Designing a nanobody against CutA

A phenylalanine on a loop near the target's C-terminus anchors the site considered here, with a helix and an arginine-bearing loop close by. The target is the divalent-cation tolerance protein CutA from Chlamydiota. None of these binders has been made or tested, and all structures and binding effects are computed.

Target sequence: MSGEMIEIHWTSGSLDEARRISRYLVQERYVACAQIIPWVESIYMWDNKLETAQESKIIFKTRAENYDKIKTAIEQNCKYEVPEITWVKIDGGNKSYMDWLQASTFVEALSH

Starting nanobody: EVQLVESGGGLVQAGGSLRLSCVASGISVSTALLAWYRQPPGNERDWVATILGDRTVYADSVKGRFTVSRDNAKNTLYLQMNSLEPEDTATYYCWDVYNLIWGQGTLVTVSS

Predicted structure:
Amino acid sequence: MSGEMIEIHWTSGSLDEARRISRYLVQERYVACAQIIPWVESIYMWDNKLETAQESKIIFKTRAENYDKIKTAIEQNCKYEVPEITWVKIDGGNKSYMDWLQASTFVEALSH
Amino acid sequence: EVQLVESGGGLVQAGGSLRLSCVASGISVSTALLAWYRQPPGNERDWVATILGDRTVYADSVKGRFTVSRDNAKNTLYLQMNSLEPEDTATYYCWDVYNLIWGQGTLVTVSS
């Protein structure tokens, strides 16, 4: 719950979009870190055809209670109608890094 | 260069209150990303709260009982602890997240 850390996995159709949304989420402190893999190749079956797509993959490190806000921010601002926005729990890590993750994220918007 | 010095720990009965201080030098508490952590005897350090500007976030275990504040003129961060429980027994540390500097800690013991 509070204090539980997750990785959020987002697949974006463009690097510009990935950078723009990632910068916003980091600046607002909704995520501690955004790792952008600028080029991934997605291979899947569609309509009995083997398809290949060129995409960007983003991994956010954050607290679990931020997932819904992050999902909403991505959905409202990304090009894909149904983007991948999945998450996995971080069950462990080196203590210093985990301390930094917990201390670097907030659930409320920055005051103005 | 950057130093954090905690004080105000001691022995207190359950249900009581205590205010911890963290005096900073080499940074300004008004702009720094600062956190309180605690280490119960024989256990790993746990996150308690974070403050940046007007934003605060608390661990579920302390919400409603603990409040972080600061005095910019004294360059001091405070942790007000109310309704203390024996489970709050720990050495309390303040942490400068950006500079990776910990204080030496102050011991809080809550007796029943």
């Amino acid at each position: 719950m509070s204090g539980e850390m997750i990785e959020i996995h987002w697949t974006s159709g463009s690097l510009d979009e990935a950078r723009r949304i990632s910068r916003y989420l980091v600046q607002e402190r909704y995520v501690a870190c955004a790792q952008i893999i600028p080029w991934v190749e997605s291979i899947y079956m569609w309509d009995n055809k083997l398809e290949t797509a060129q995409e960007s993959k983003i991994i956010f490190k954050t607290r679990a209670e931020n997932y819904d806000k992050i999902k909403t921010a991505i959905e409202q601002n990304c090009k894909y109608e149904v983007p991948e926005i999945t998450w996995v729990k971080i069950d462990g890590g080196n203590k210093s890094y985990m301390d930094w993750l917990q201390a670097s994220t907030f659930v409320e918007a920055l005051s103005h | 260069e950057v130093q954090l010095v905690e004080s105000g720990g001691g022995l207190v009965q359950a249900g009581g209150s205590l205010r911890l201080s963290c005096v900073a030098s080499g940074i300004s508490v008004s702009t720094a990303l600062l956190a309180w952590y605690r280490q119960p005897p024989g256990n790993e350090r746990d996150w308690v709260a974070t403050i940046l500007g007007d934003r605060t976030v608390y661990a579920d275990s302390v919400k409603g009982r603990f409040t972080v504040s600061r005095d910019n003129a004294k360059n001091t961060l405070y942790l007000q602890m109310n309704s203390l429980e024996p489970e709050d027994t720990a050495t309390y540390y303040c942490w400068d997240v950006y500079n990776l500097i910990w204080g030496q800690g102050t011991l809080v013991t809550v007796s029943s």

Numbering is sequential along each chain, not by an antibody scheme. In the starting model, the binder's Leu33, Thr50, Leu52, Arg55 and Val57 surround that phenylalanine, CutA's Phe106. The binder's Tyr37, Arg45, Trp47, Trp95 and Val97 lie along the target helix that carries Asp99, Trp100 and Ala103.

All swaps are in the binder. Each design is compared with its parent, the best design so far, and its swaps are dropped unless it becomes the new parent.

1. Is the Val57Ser and Tyr98Lys design a stronger binder? Prediction: No, it binds about as well. In CDR2, the smaller Ser57 still rests against CutA's Phe106. In CDR3, Lys98 gives up the tyrosine's hydrogen bond to the target's Arg29, and the binder's Arg55 loses its contacts with target Glu108, Ala109 and Leu110. Why these losses cost so little is unclear.

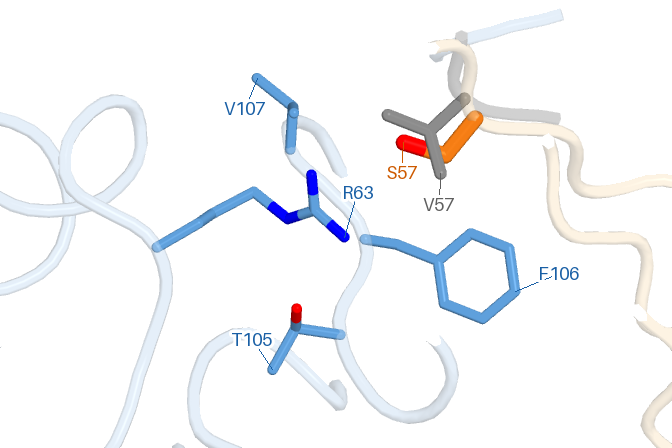
Val57Ser beside CutA's Arg63, Phe106 and Val107, with the old side chain gray, the new one orange and target residues blue. Dashes in these pictures mark polar contacts in a single prediction; the description keeps to bonds found in a majority of the models.

2. Is binding gained or reduced with Asp54Thr and Thr56Val? Prediction: Neither; it is essentially unchanged. Asp54 only grazes CutA's Ser111, and threonine finds no lasting partner. Position 56 brushes the target's Phe106 before and after. Both CDR2 positions lie at the rim, which may explain their tolerance here.

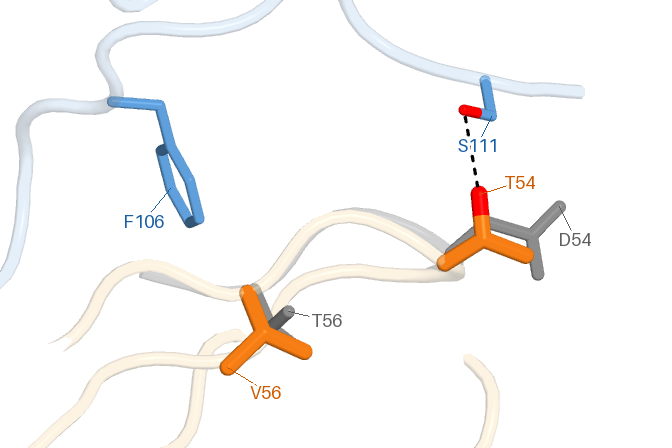
Asp54Thr and Thr56Val with CutA's Phe106 and Ser111.

3. Would you expect Asp54Arg and Val97Ile to loosen this binder's hold on the target? Prediction: Yes, greatly. The design has no reliable modelled pose. In the parent, CDR3's Val97 sits against CutA's Ala103, where a longer side chain might not fit. Reversing the charge at position 54, near the target's Ser111, could also be responsible.

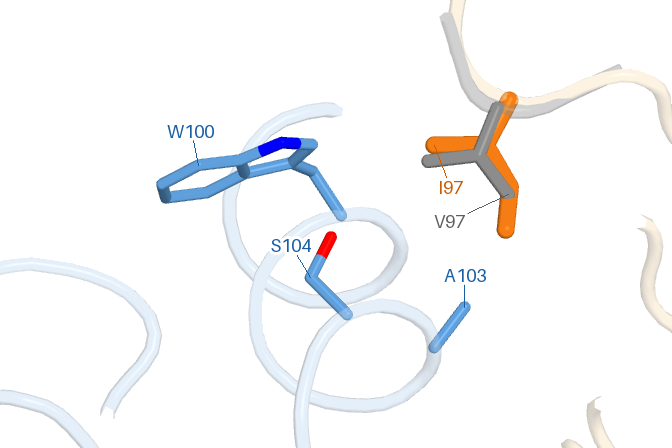
Val97Ile beside CutA's Trp100, Ala103 and Ser104.

4. Does the Leu52Glu and Val57Ile design bind more strongly? Prediction: Yes, it does. Glu52 keeps the leucine's packing against CutA's Arg29 and Phe106 and adds a salt bridge to the arginine. Ile57 reaches beyond Phe106 to the target's Val107 and Arg63, while the binder's Trp47 loses touch with Arg63. Either CDR2 swap could help, and the acid may also offset the binder's Arg55, now close to the like-charged Arg29. This design becomes the parent.

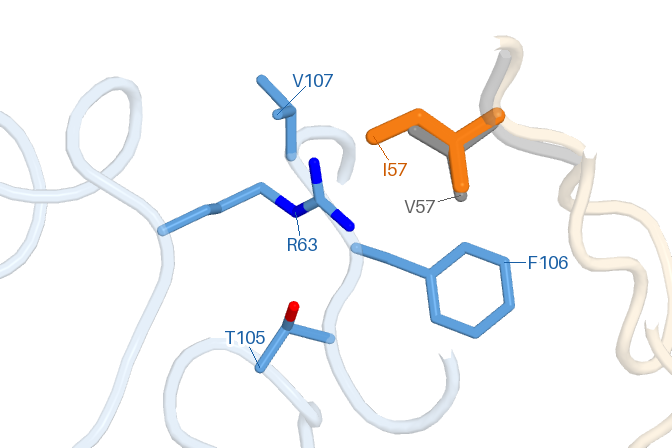
Val57Ile among CutA's Arg63, Thr105, Phe106 and Val107.

5. Do Ile57Trp and Trp95Asn bring a gain or a reduction in binding? Prediction: A reduction. Trp57 spreads across CutA's Arg29 and the stretch from Ser104 to Val107, hydrogen bonding to the backbone of Ala103 and Thr105. However, the binder's Leu33, Thr50 and Glu52 all come off Phe106. In CDR3, Asn95 replaces none of the tryptophan's packing on target Asp99, Trp100 and Ala103. The lost packing probably outweighs the new bonds.

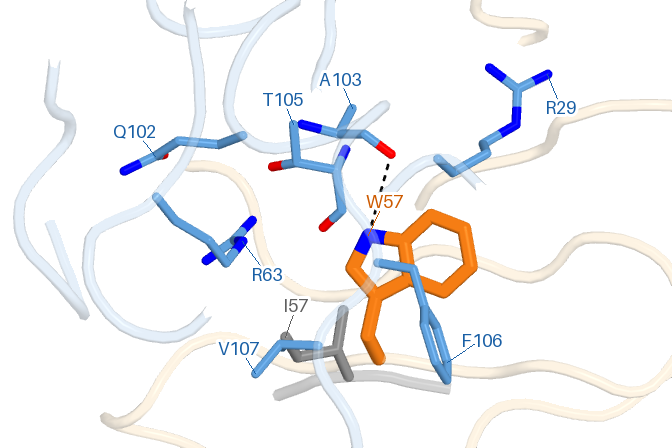
Ile57Trp with CutA's Arg29, Ala103, Thr105, Phe106 and Val107.

6. Would you expect Thr50Val and Leu100Tyr to loosen the hold? Prediction: Yes, by a large margin. Val50 in CDR2 lacks threonine's hydroxyl but still meets CutA's Ala103 and Phe106. In CDR3, where leucine only skims the target's Trp100, tyrosine hydrogen bonds to target Ser96. The binder's Arg55 takes over from Glu52 in packing against CutA's Arg29. These contacts do not account for so large a drop.

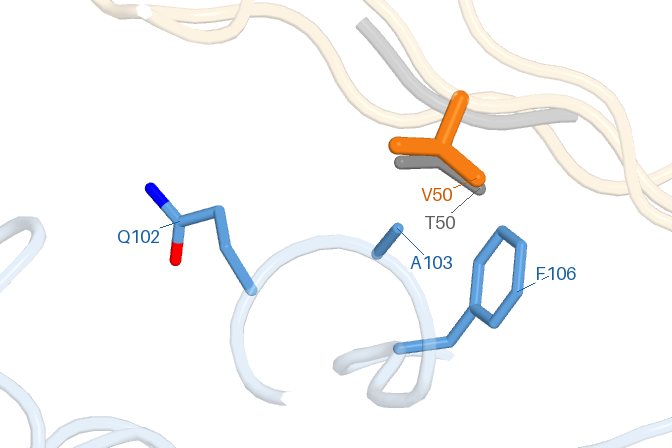
Thr50Val next to CutA's Gln102, Ala103 and Phe106.

7. Is the design with Thr50Trp and Ile57Met a stronger binder? Prediction: No, it is far weaker. No dependable complex emerges. The parent's Thr50 fits against CutA's Ala103 and Phe106, a space that may be too tight for tryptophan. The flexible methionine might also fail to reproduce Ile57's packing on target Arg63, Phe106 and Val107.

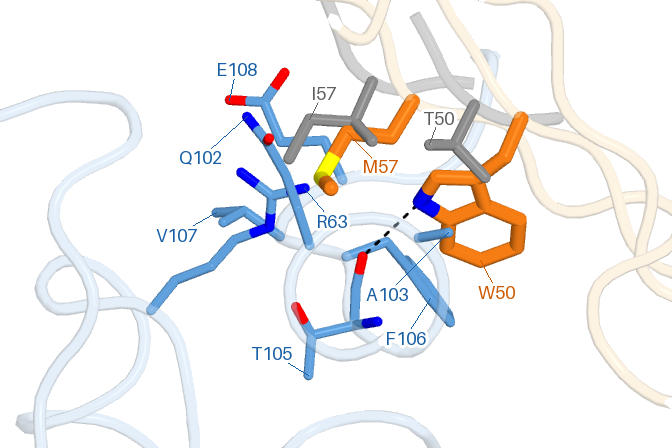
Ile57Met and Thr50Trp with CutA's Arg63, Ala103, Phe106 and Val107.

8. Is binding gained or reduced with Ala35Trp and Arg55His? Prediction: Sharply reduced. The binder's placement becomes uncertain. The parent's Arg55 hydrogen bonds to the backbone of CutA's Glu28 and Glu108 and lies along Phe106, Ala109 and Leu110, a span histidine probably cannot cover. In CDR1, Ala35 just touches the target's Ala103, so tryptophan there could also crowd the interface.

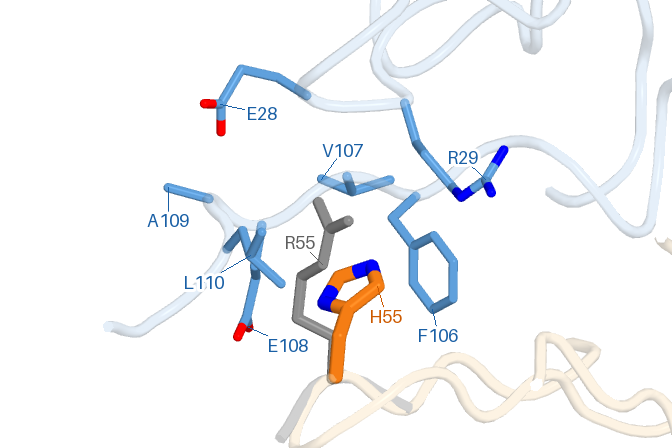
Arg55His laid onto the parent's pose, near CutA's Glu28, Phe106, Glu108 and Leu110.

9. Should Ile51Leu and Leu100Val loosen the binder's grip? Prediction: Yes, considerably. Position 51 in CDR2 has only a glancing contact with CutA's Phe106 either way. The shorter Val100 loses a faint touch on the target's Trp100, and the binder's Val97 leaves target Ala103. CDR3 may sit less well against the helix, though such small changes hardly explain the size of the loss.

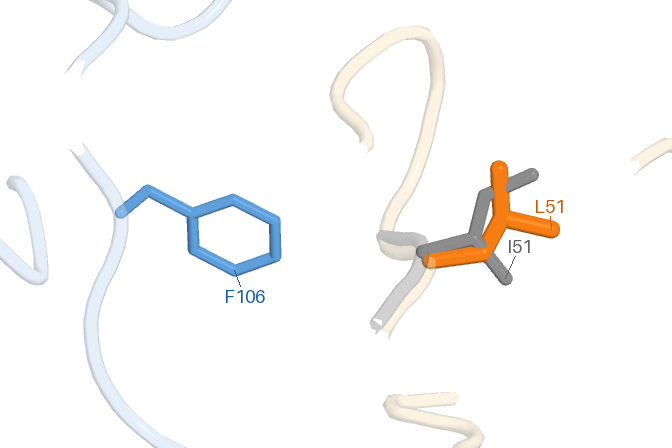
Ile51Leu near CutA's Phe106.

10. Is the Leu33Pro and Arg55Thr design a stronger binder? Prediction: No, it is much weaker. It settles into no trustworthy pose. In the parent, CDR1's Leu33 lies against CutA's Arg29 and Phe106, and proline could both remove that packing and distort the backbone. Threonine is probably too short for Arg55's hydrogen bonds to the target backbone. Either swap might be enough.

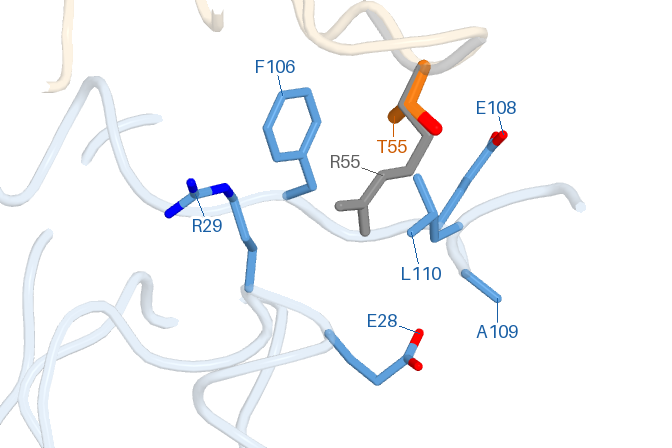
Arg55Thr superimposed on the parent's pose, with CutA's Glu28, Arg29, Phe106 and Glu108.

11. Do Asp54Leu and Tyr58Glu add to binding or reduce it? Prediction: Neither; it stays about the same. Asp54 only skims CutA's Ser111, and Tyr58 its Ser2. Neither replacement keeps a stable contact, so these CDR2 side chains appear to contribute little in the parent.

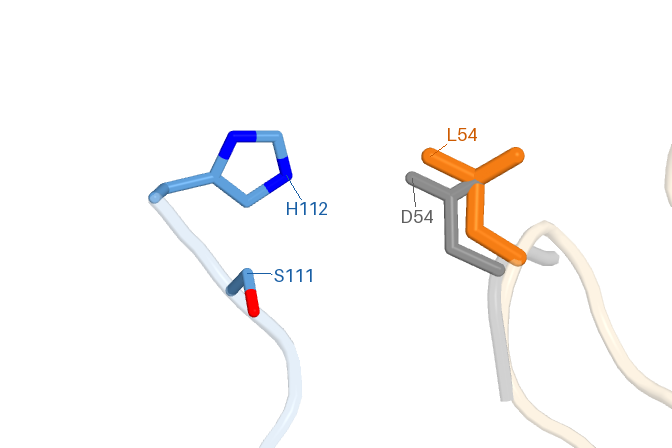
Asp54Leu near CutA's Ser111 and His112.

12. Would you expect Tyr98Phe and Leu100Lys to loosen the hold? Prediction: Yes, it loosens. Tyr98 has no lasting target contact in this parent, and phenylalanine merely brushes CutA's Arg29. Lys100 gives up leucine's light touch on the target's Trp100, and the binder's Glu52 stops packing against Arg29. These modest losses may add up, but no clear cause stands out.

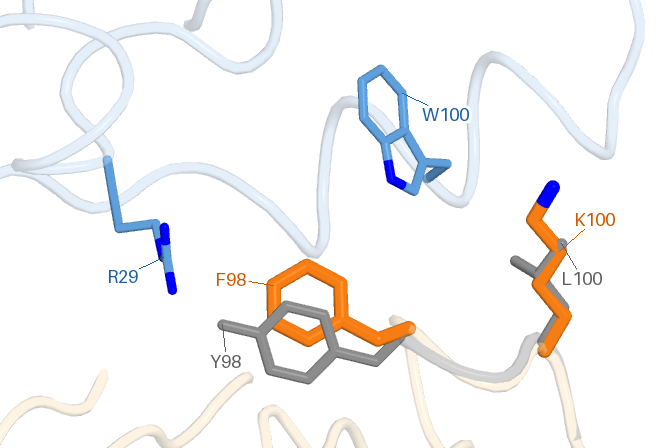
Tyr98Phe and Leu100Lys with CutA's Arg29 and Trp100.

13. Does the Thr56Phe and Tyr98Glu design bind more strongly? Prediction: Yes, it is stronger. Glu98 turns an idle CDR3 position into a salt bridge with CutA's Arg29, which is now met by acids from both CDR2 and CDR3. Phe56, like threonine, only grazes the target's Phe106. The charge pairing is the likelier explanation, although the swaps are not tested separately. Both carry forward in the new parent.

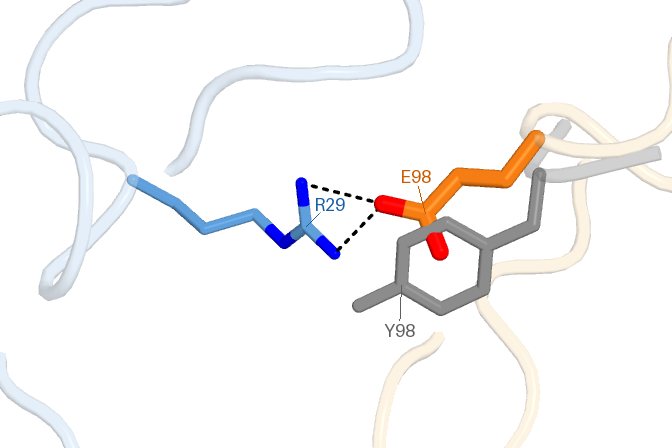
Tyr98Glu beside CutA's Arg29.

14. Is binding gained or reduced with Ser28Thr and Thr31Ile? Prediction: Neither; it is about level. These CDR1 positions make no sustained contact with CutA before or after, so the added bulk presumably has nothing on the target to act on.

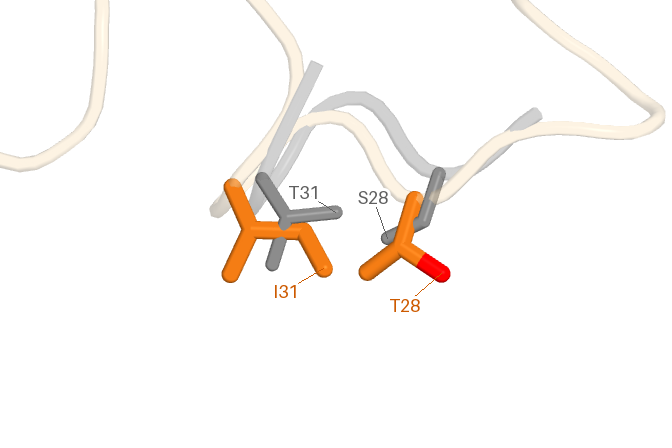
Ser28Thr and Thr31Ile, with no target residue close enough to be drawn.

15. Would Glu52Leu and Val97Asn weaken the binder's hold? Prediction: Yes, markedly. Leu52 still lies against CutA's Arg29 and Phe106 but cannot form the salt bridge. Asn97 trades packing on target Ala103 for a hydrogen bond to Ser104. The binder's Leu33 also leaves Phe106, its Trp95 leaves target Asp99, and its Asp60 comes near the like-charged target Glu65. The new hydrogen bond seems poor compensation.

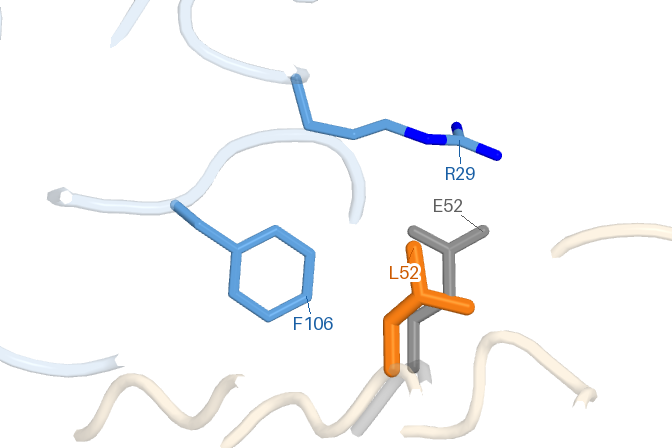
Glu52Leu with CutA's Arg29 and Phe106.

16. Is the Glu52Tyr and Arg55Ile design a stronger binder? Prediction: No, it is far weaker. Modelling gives no convincing arrangement. Tyrosine cannot supply Glu52's salt bridge to CutA's Arg29, and isoleucine's side chain cannot donate Arg55's hydrogen bonds to the backbone of target Glu28 and Glu108. Together the swaps plausibly remove much of CDR2's polar anchoring.

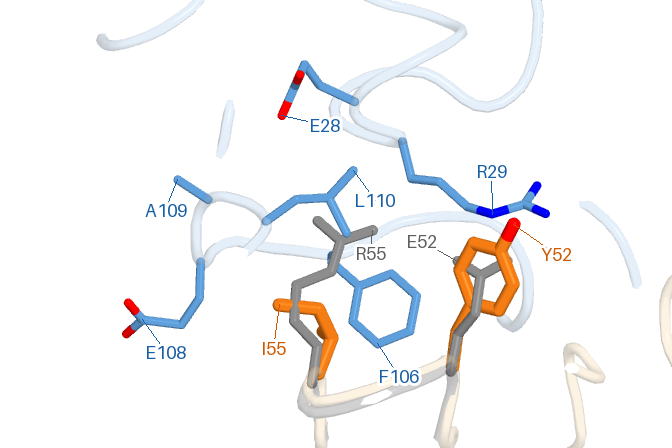
Arg55Ile and Glu52Tyr laid onto the parent's pose, with CutA's Glu28, Arg29, Phe106 and Glu108.

17. Is binding gained or reduced with Ile51Thr and Leu100Trp? Prediction: Gained. Leu100 makes no lasting contact in this parent, whereas the binder's new tryptophan lies against CutA's Ser96 and Trp100. Thr51 brushes the target's Phe106 as isoleucine does. The binder's Tyr37 also reaches target Ala103, and its Arg55 replaces Glu52 in packing on Arg29. Broader coverage of the helix probably helps, though Thr51 may share the credit. This design becomes the parent.

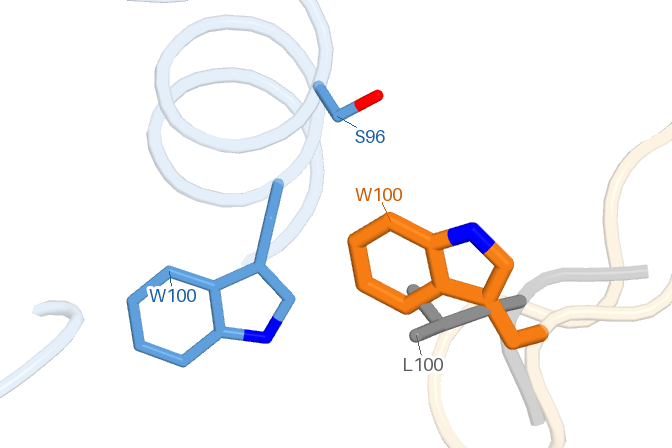
Leu100Trp against CutA's Ser96 and Trp100.

18. Would you expect Glu52Tyr and Glu98Leu to loosen the hold? Prediction: Yes, it loosens. Tyr52 rests on CutA's Arg29 and Phe106, Leu98 only grazes Arg29, and the binder's Arg55 stops packing against it. Both salt bridges disappear, suggesting that neutral packing is no substitute for charge pairing here. Tyr52 does allow a pose this time, which points toward Arg55Ile in design 16, although the parents differ.

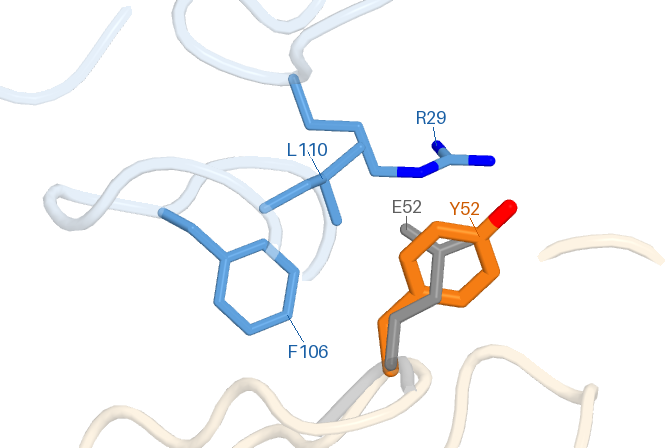
Glu52Tyr with CutA's Arg29, Phe106 and Leu110.

The best overall is design 17, predicted to bind far better than the starting nanobody. Its modelled interface is confident, and it carries Ile51Thr, Leu52Glu, Thr56Phe, Val57Ile, Tyr98Glu and Leu100Trp.

Final nanobody: EVQLVESGGGLVQAGGSLRLSCVASGISVSTALLAWYRQPPGNERDWVATTEGDRFIYADSVKGRFTVSRDNAKNTLYLQMNSLEPEDTATYYCWDVENWIWGQGTLVTVSS

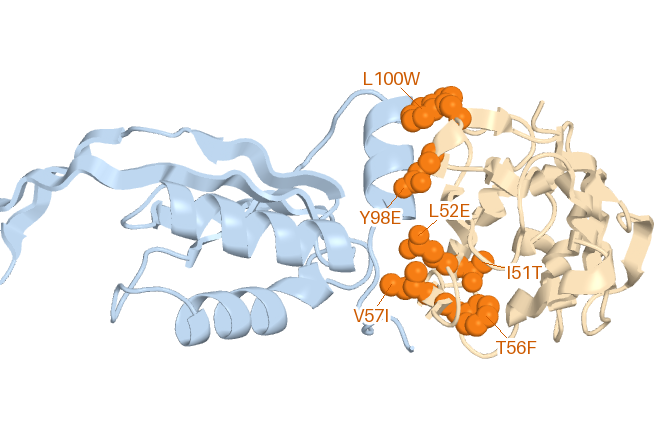
The whole final complex, with CutA pale blue, the binder pale orange and side chains that differ from the start as orange spheres.

What does CutA want from a binder? The predictions favor acids at binder positions 52 and 98, paired with the target's Arg29. Around the target's Phe106, they favor close packing from Leu33, a small Thr50 and a branched Ile57, with Arg55 reaching the backbone of target Glu28 and Glu108. Along the helix, they favor tryptophans at binder positions 95 and 100 and a compact valine at 97, supported by framework residues Tyr37, Arg45 and Trp47. Binder positions 28, 31, 54, 56 and 58 tolerate at least some changes.

The predictions argue against replacing Arg55, neutralizing the acids that face Arg29, placing tryptophan at 35 or 50 or proline at 33, and trading packing on the helix for hydrogen bonds. Because every design changes two positions at once, each of these single-position preferences remains an inference.